A nanobody against a TF-B3 domain-containing protein

The target is a TF-B3 domain-containing protein from Linum: MAEHAEGMPKPGRGNTSTSSVSPSFFITINPNHMKNHLVYLPTDFVFKHMKLENSTVMVYSDDGTGAWHLSFVFKQRSKSERGRGRGIFCGGWSAFCEDNSLKSGDICRFKLISRDEMEVTIERN

The starting nanobody, numbered sequentially rather than by an antibody scheme: QVQLQESGGGLVQAGGSLRLSCAVSGIIVSNYLSYWYRQAPGKQRELVAIITRDDKIVYADSAKGRFTISRDNTKNTVYLQMDNLKPEDTAVYYCNAYRRGARYWGQGTQVTVSS

Backbone model:
């Protein structure tokens, strides 16, 4: 049971399979993202597309020159009827910011390419 | 037509070594980010090792100190040297190449580590 291989390779010759509706989100960088060594992910993206448990996400630059391990942490909220958890990138976030020389106003777009892999592109402002 | 063909898997005793090869045709593999991942039955797939276009290497914690990724550009081939193998390393290992939305992968090679 437990087969969760969406996006997994199928037997046969490998070919690109870029979904026309690959889920994505963006983060506009602010000083707190770098000061606090973490960033909250959009809640709707997390609940629609991510496993609600702690894990590691591999992030690649779209040009193939960068790769980062980011810790994804899912924090449960109170048991109130409106309490939704929050998803966070934390471990590795500082190194990601430093390696990419992120500055306030830069926009990072993360595109989910498989359950635990994301492509990032960075727009400088 | 792009093809990634994994080889070098097999049955090995715990503590042993294997070298996986990924022969690539149809693209110049050094123009792509290359990586190995693995999947055991009933489990989520797991990234093992990455080598970027400019030779930056990233390992998963489970692979650090035991596995080595490399690339031979003259043979258009990516390798995964696996040492001190453990039963937990039993999985199908897949070679992948990625750049700008283009992702290629092979059929995988089985690695079985007996205790």
């Amino acid at each position: 049971m437990a087969e969760h291989a969406e996006g997994m390779p199928k037997p046969g010759r490998g070919n690109t399979s870029t979904s026309s509706v690959s889920p994505s989100f963006f983060i506009t960088i602010n000083p707190n993202h770098m000061k606090n060594h973490l960033v909250y992910l959009p809640t709707d993206f997390v609940f629609k597309h991510m496993k609600l448990e702690n894990s590691t996400v591999m992030v690649y630059s779209d040009d193939g020159t960068g790769a980062w391990h980011l810790s994804f942490v899912f924090k449960q909220r109170s048991k109130s009827e409106r309490g939704r958890g929050r998803g966070i990138f934390c471990g590795g976030w500082s190194a990601f910011c430093e390696d990419n020389s992120l500055k306030s106003g830069d926009i990072c777009r993360f595109k989910l390419i498989s359950r635990d892999e994301m492509e990032v592109t960075i727009e400088r402002n | 037509q792009v093809q990634l063909q994994e080889s070098g898997g097999g049955l090995v005793q715990a503590g042993g070594s294997l070298r996986l090869s990924c022969a690539v045709s149809g693209i110049i593999v050094s123009n792509y980010l290359s990586y190995w991942y693995r999947q055991a039955p009933g489990k989520q797939r797991e990234l093992v090792a990455i080598i970027t276009r400019d030779d930056k290497i990233v390992y998963a914690d489970s692979a650090k100190g035991r596995f080595t990724i490399s690339r031979d550009n003259t043979k258009n081939t990516v390798y995964l040297q696996m040492d001190n193998l453990k039963p937990e390393d039993t999985a199908v290992y897949y070679c992948n190449a990625y750049r700008r939305g283009a992702r290629y992968w092979g059929q995988g090679t089985q690695v079985t580590v007996s205790s």

All structures and binding effects here are computational predictions, not experimental measurements.

The first variant pairs R100W with G101A in the binder's CDR3 loop, and is expected to weaken binding greatly. In the starting design, R100 makes a backbone-to-backbone hydrogen bond with target D62, while G101 only grazes target T16 and E119. The variant has no reliable pose. A bulky ring beside a less flexible residue may distort the loop, but the two effects cannot be separated.

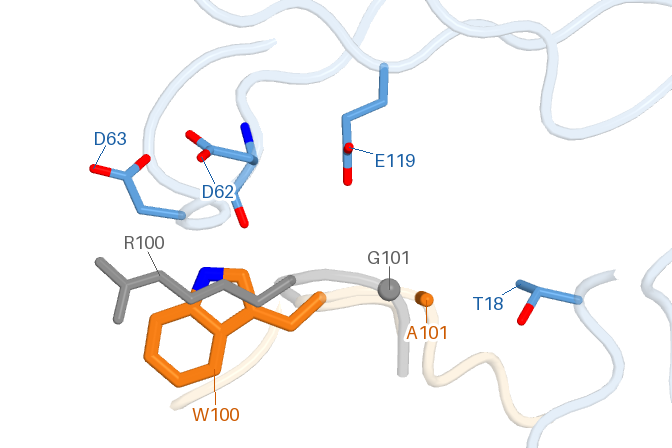
R100W and G101A near target T18, D62, D63 and E119, with old side chains gray, new ones orange and target residues blue. These views use one predicted model apiece and draw its polar contacts as dashes; only those that persist from model to model count as bonds in the text.

With K56W in CDR2 and R103N in CDR3, predicted binding falls far below that of the starting design. Binder K56 forms a salt bridge with target D99, and binder R103 with target E117. Neither replacement carries a positive charge to answer these carboxylates, which may be why the variant cannot be placed with confidence.

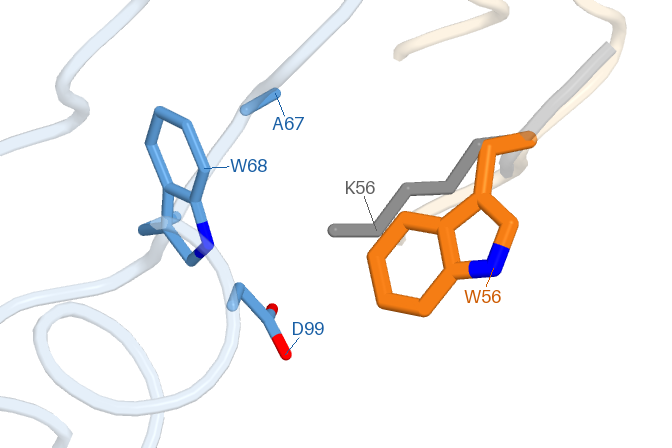
K56W near target A67, W68 and D99, with the variant laid onto the earlier pose.

The model indicates that R53F, in CDR2, weakens the interface. R53 lies against target G64, shares a backbone hydrogen bond with it, and also bonds to the backbone of target D63. No dependable pose emerges with phenylalanine, whose nonpolar ring is plausibly a poor partner for the exposed backbone of this target loop.

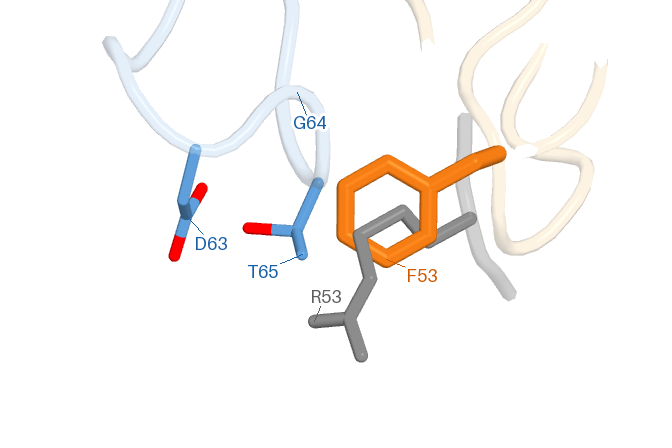
R53F beside target D63, G64 and T65.

R100F with G101T gives a worse predicted binder. The backbone bond from binder position 100 to target D62 can no longer be assessed, because the pose is uncertain. Any of these side chains could in principle leave that bond intact, so CDR3 may depend on the arginine's charge, the glycine's flexibility, or both.

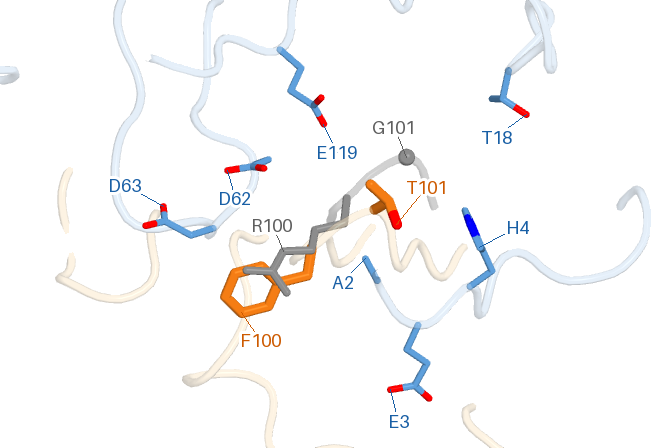
R100F and G101T with target residues including T18, D62, D63 and E119.

L33N in CDR1 and Y104Q in CDR3 are together expected to weaken binding sharply. L33 rests on target Y60 and G64, and binder Y104 on target G14 and N15. Polar amides offer less hydrophobic surface for such packing, a possible reason that no convincing complex results. The starting design remains the best design so far.

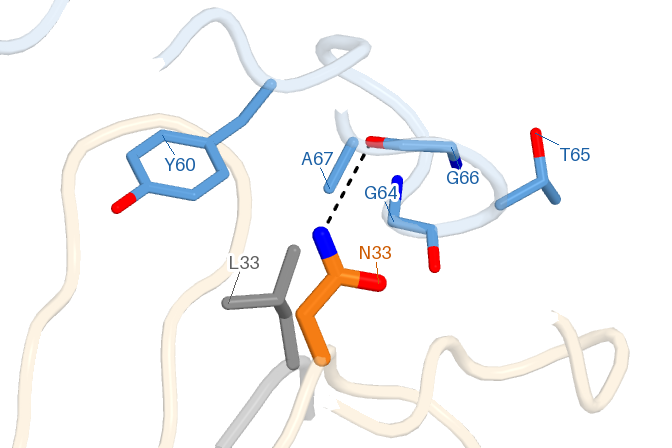
L33N near target Y60 and the stretch from G64 to A67.

With Y35A in CDR1 and V58L in CDR2, predicted binding goes up. Y35 packs against target Y60 and E117 and hydrogen-bonds to the latter, whereas alanine holds no lasting contact. At binder position 58, valine reaches target A67, while the longer leucine also covers target M58, W68 and H69. The pose shifts, letting binder Y37 hydrogen-bond to target Y60 and E117 and binder R100 meet target D63. This comparison cannot divide the credit, and both changes are carried forward.

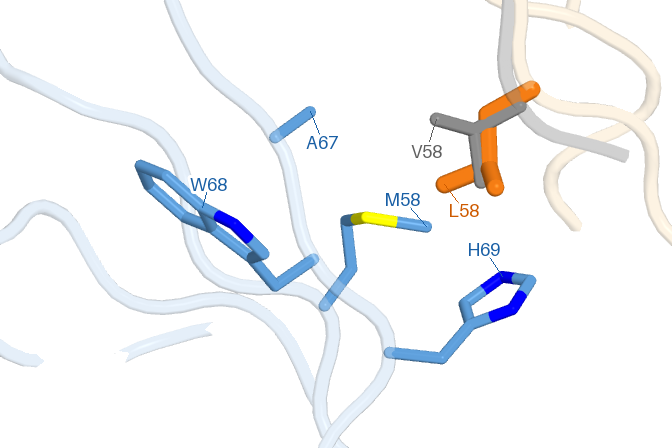
V58L against target M58, A67, W68 and H69.

The model indicates that D54V, in CDR2, leaves the interface about as strong as before. Aspartate and valine both lean on target T65, suggesting that this contact needs no negative charge. Binder K56 regains its salt bridge with target D99, without evident benefit, and the change is not kept.

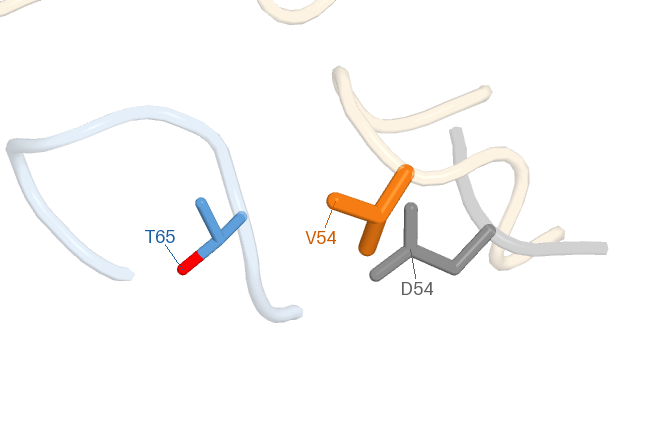
D54V beside target T65.

The reversion L58V gives essentially no change in predicted binding. In a shifted pose, valine touches target M58, A67 and H69 but lacks leucine's contact with W68. This variant differs from the start only by Y35A, so the earlier gain probably owes more to that change than to the longer side chain. The best design so far keeps L58.

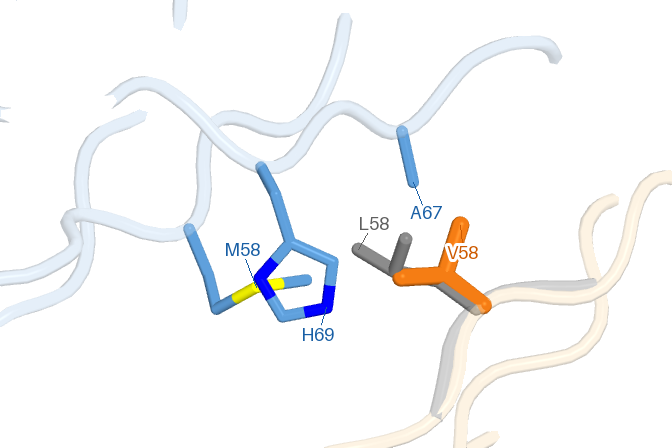
L58V near target M58, A67 and H69, with the old binder laid onto the new pose.

L33Y combined with L58V is expected to leave binding roughly unchanged. Tyrosine keeps leucine's packing against target Y60 and G64, extends it to G66, and hydrogen-bonds to target S61 and G66. Valine again misses target W68. As the pose moves, binder K56 bonds to the backbone of target T65, but binder I50, R99 and R100 lose contacts with target A67, D63 and D62, respectively. Gains and losses seem to cancel, and neither change is adopted.

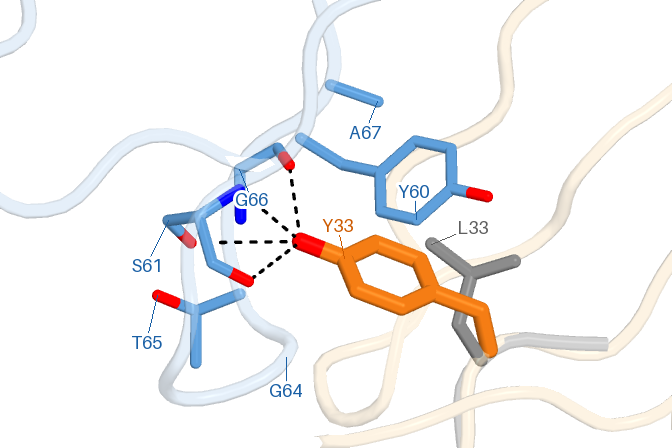
L33Y among target Y60, S61, G64 and G66, with the old binder laid onto the new pose.

With T52D and L58H, both in CDR2, predicted binding drops steeply. T52 sits against target T65 and G66, and binder L58 covers the strand surface around target A67. The variant's placement is unresolved. Burying a charge against the loop, or a polar ring on that largely nonpolar patch, could each be costly.

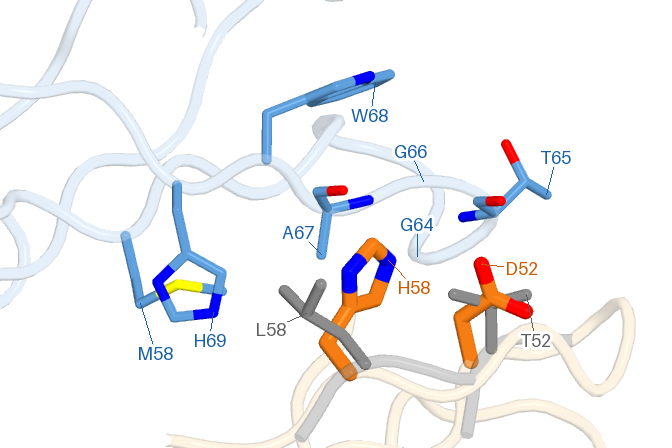
T52D and L58H with target M58 and the stretch from G64 to H69.

The model indicates that L58V with R103A weakens the interface. Valine now reaches only target A67 and H69, and alanine gives up the arginine's salt bridge with target E117 without finding another partner. The shifted pose links binder K56 to target D99 and the backbone of binder G101 to target E119, but parts binder R99 from target D63. Since L58V alone is about neutral, losing R103 is the likely cause.

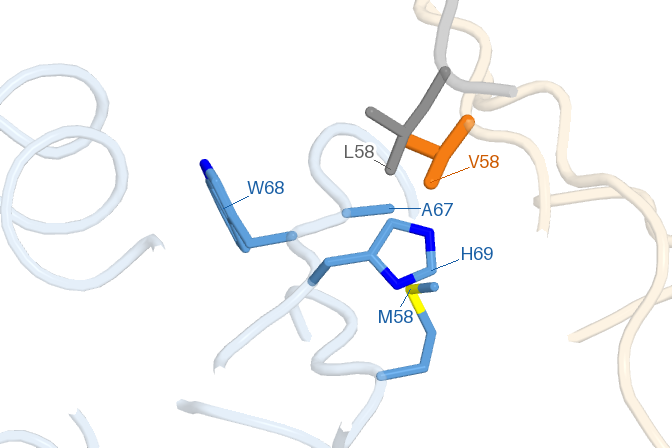
L58V facing target M58, A67, W68 and H69.

L33D in CDR1 with R99L in CDR3 gives a much worse predicted binder. L33 ordinarily packs against target Y60 and G64, and binder R99 against target D63, but the variant yields no trustworthy pose. Both changes make the binder more negative opposite an acidic target loop, so unfavorable electrostatics is a reasonable explanation.

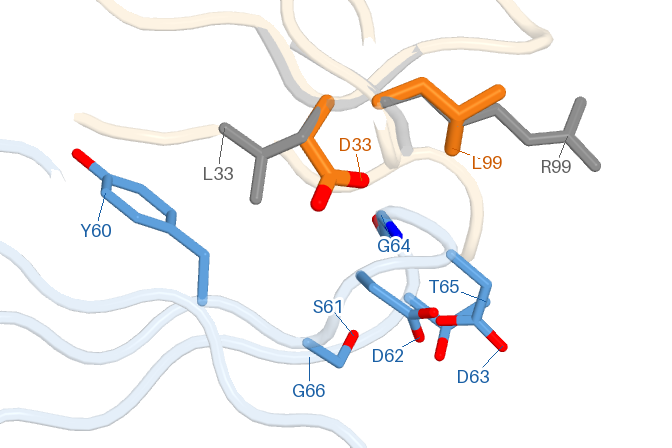
L33D and R99L along target Y60 to G66, with the variant laid onto the earlier pose.

Y98F, in CDR3, is expected to strengthen binding greatly. Tyrosine contacts target Y60, I113 and E119 and hydrogen-bonds to E119; phenylalanine, lacking the hydroxyl, settles against target Y60, D62 and E119. The pose adjusts, bringing binder R45 to target M8, binder L47 to target E117 and binder K56 to the backbone of target A67. Losses include the bond from binder Y37 to target Y60 and the bridge from binder R103 to target E117. These exchanges do not clearly explain so large a gain, though the hydroxyl may cost more to bury than its bond repays. Y98F joins the best design so far.

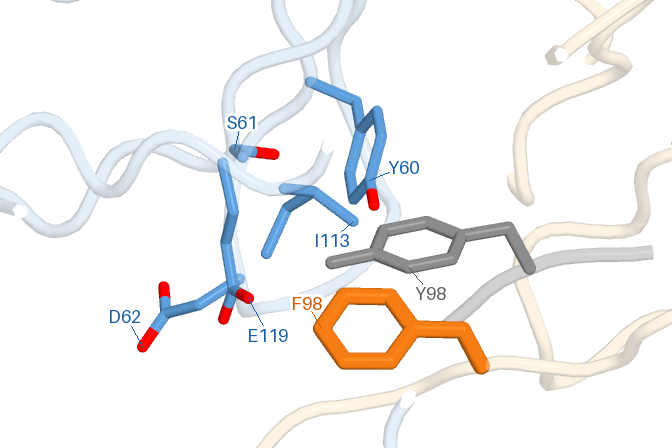
Y98F among target Y60, S61, D62, I113 and E119.

With A35Y in CDR1 and D54L in CDR2, predicted binding rises. Where alanine has no stable partner, the restored tyrosine packs against target Y60 and hydrogen-bonds to target E117, which binder Y37 releases. Leucine rests on target T65, which aspartate by now only brushes. In the binder's framework, R45 engages target S114 and E117, and L47 reaches target Y60. Either change could be responsible, and since removing Y35 earlier seems to help, its value may depend on its neighbors. Both changes are carried forward.

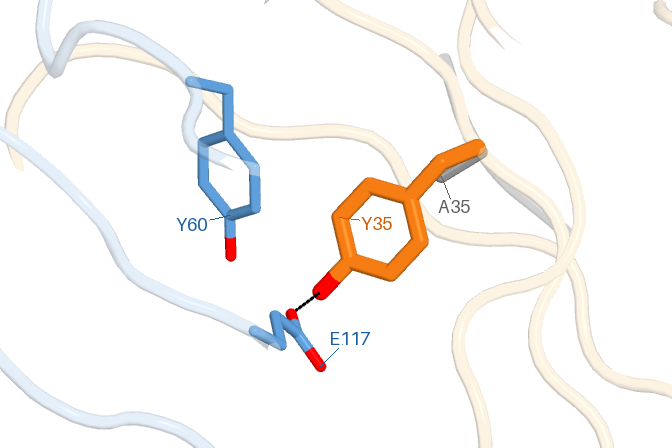
A35Y beside target Y60 and E117.

The model indicates that R53K with R103K severely weakens the interface. K53 keeps the backbone bond with target G64 but loses the arginine's bond to the backbone of target D63. Binder R103, which now hydrogen-bonds to target Y60 and pairs with target E119, gives way to a lysine that pairs with target E117 instead. Binder L47 also slips off target Y60 and E117. Charge is conserved, so arginine's reach and hydrogen-bonding geometry probably matter at one or both sites.

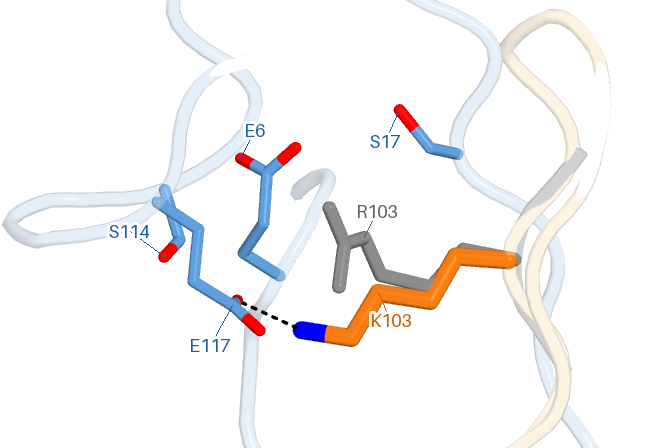
R103K near target E6, S17, S114 and E117, with the old binder laid onto the new pose.

I50P in CDR2 with R103Y in CDR3 gives a far worse predicted binder. Proline retains isoleucine's contacts with target M58 and A67 but not Y60, and may strain the binder's backbone. Tyrosine merely skims target N15, T16, S17 and E117, forfeiting the arginine's bonds to Y60 and E119. Binder L47 again leaves target Y60, so poorer coverage of that ring may contribute. Neither change is kept.

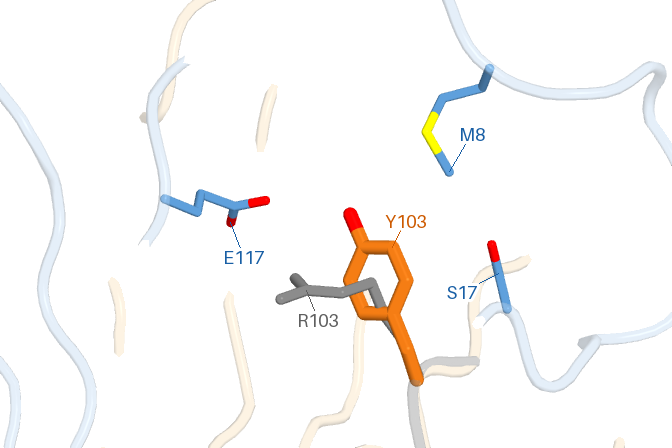
R103Y near target M8, S17 and E117, with the old binder laid onto the new pose.

The best design overall differs from the start by D54L, V58L and Y98F, with position 35 back at tyrosine. Its interface is modelled with confidence, and it is predicted to bind far better than the starting design.

Its sequence is: QVQLQESGGGLVQAGGSLRLSCAVSGIIVSNYLSYWYRQAPGKQRELVAIITRLDKILYADSAKGRFTISRDNTKNTVYLQMDNLKPEDTAVYYCNAFRRGARYWGQGTQVTVSS

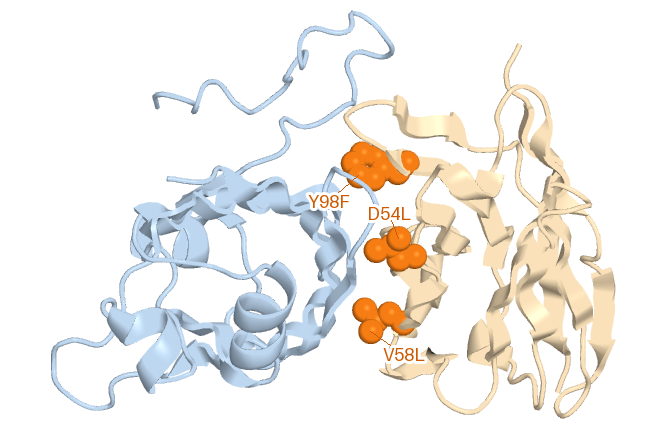
The final complex, with the target pale blue, the binder pale orange and the side chains that differ from the start as orange spheres.

The predictions favor a binder that surrounds target Y60 and the neighboring M58 and A67 with nonpolar surface, supplied here by binder L33, Y35, L47, I50, L58 and F98. The clearest preference is for phenylalanine over tyrosine at binder position 98. Position 58 accepts leucine or valine, and position 33 tolerates tyrosine. Tyrosine at 35 and leucine at 54 are favored as a pair once F98 is present.

Around this core, the predictions favor positive side chains facing the target's acids: binder R45 at target E117, binder K56 at target D99 and binder R103 at target E119. The target loop from D62 to T65 is held by packing and by hydrogen bonds to its backbone from binder T52, R53 and R100. Replacing R53 or R103 is best avoided, as is exchanging both for lysine. On the less certain evidence of paired changes, so are asparagine or aspartate at binder position 33, proline at 50, aspartate at 52, tryptophan at 56, histidine at 58, and an aromatic residue at 100 combined with the loss of G101.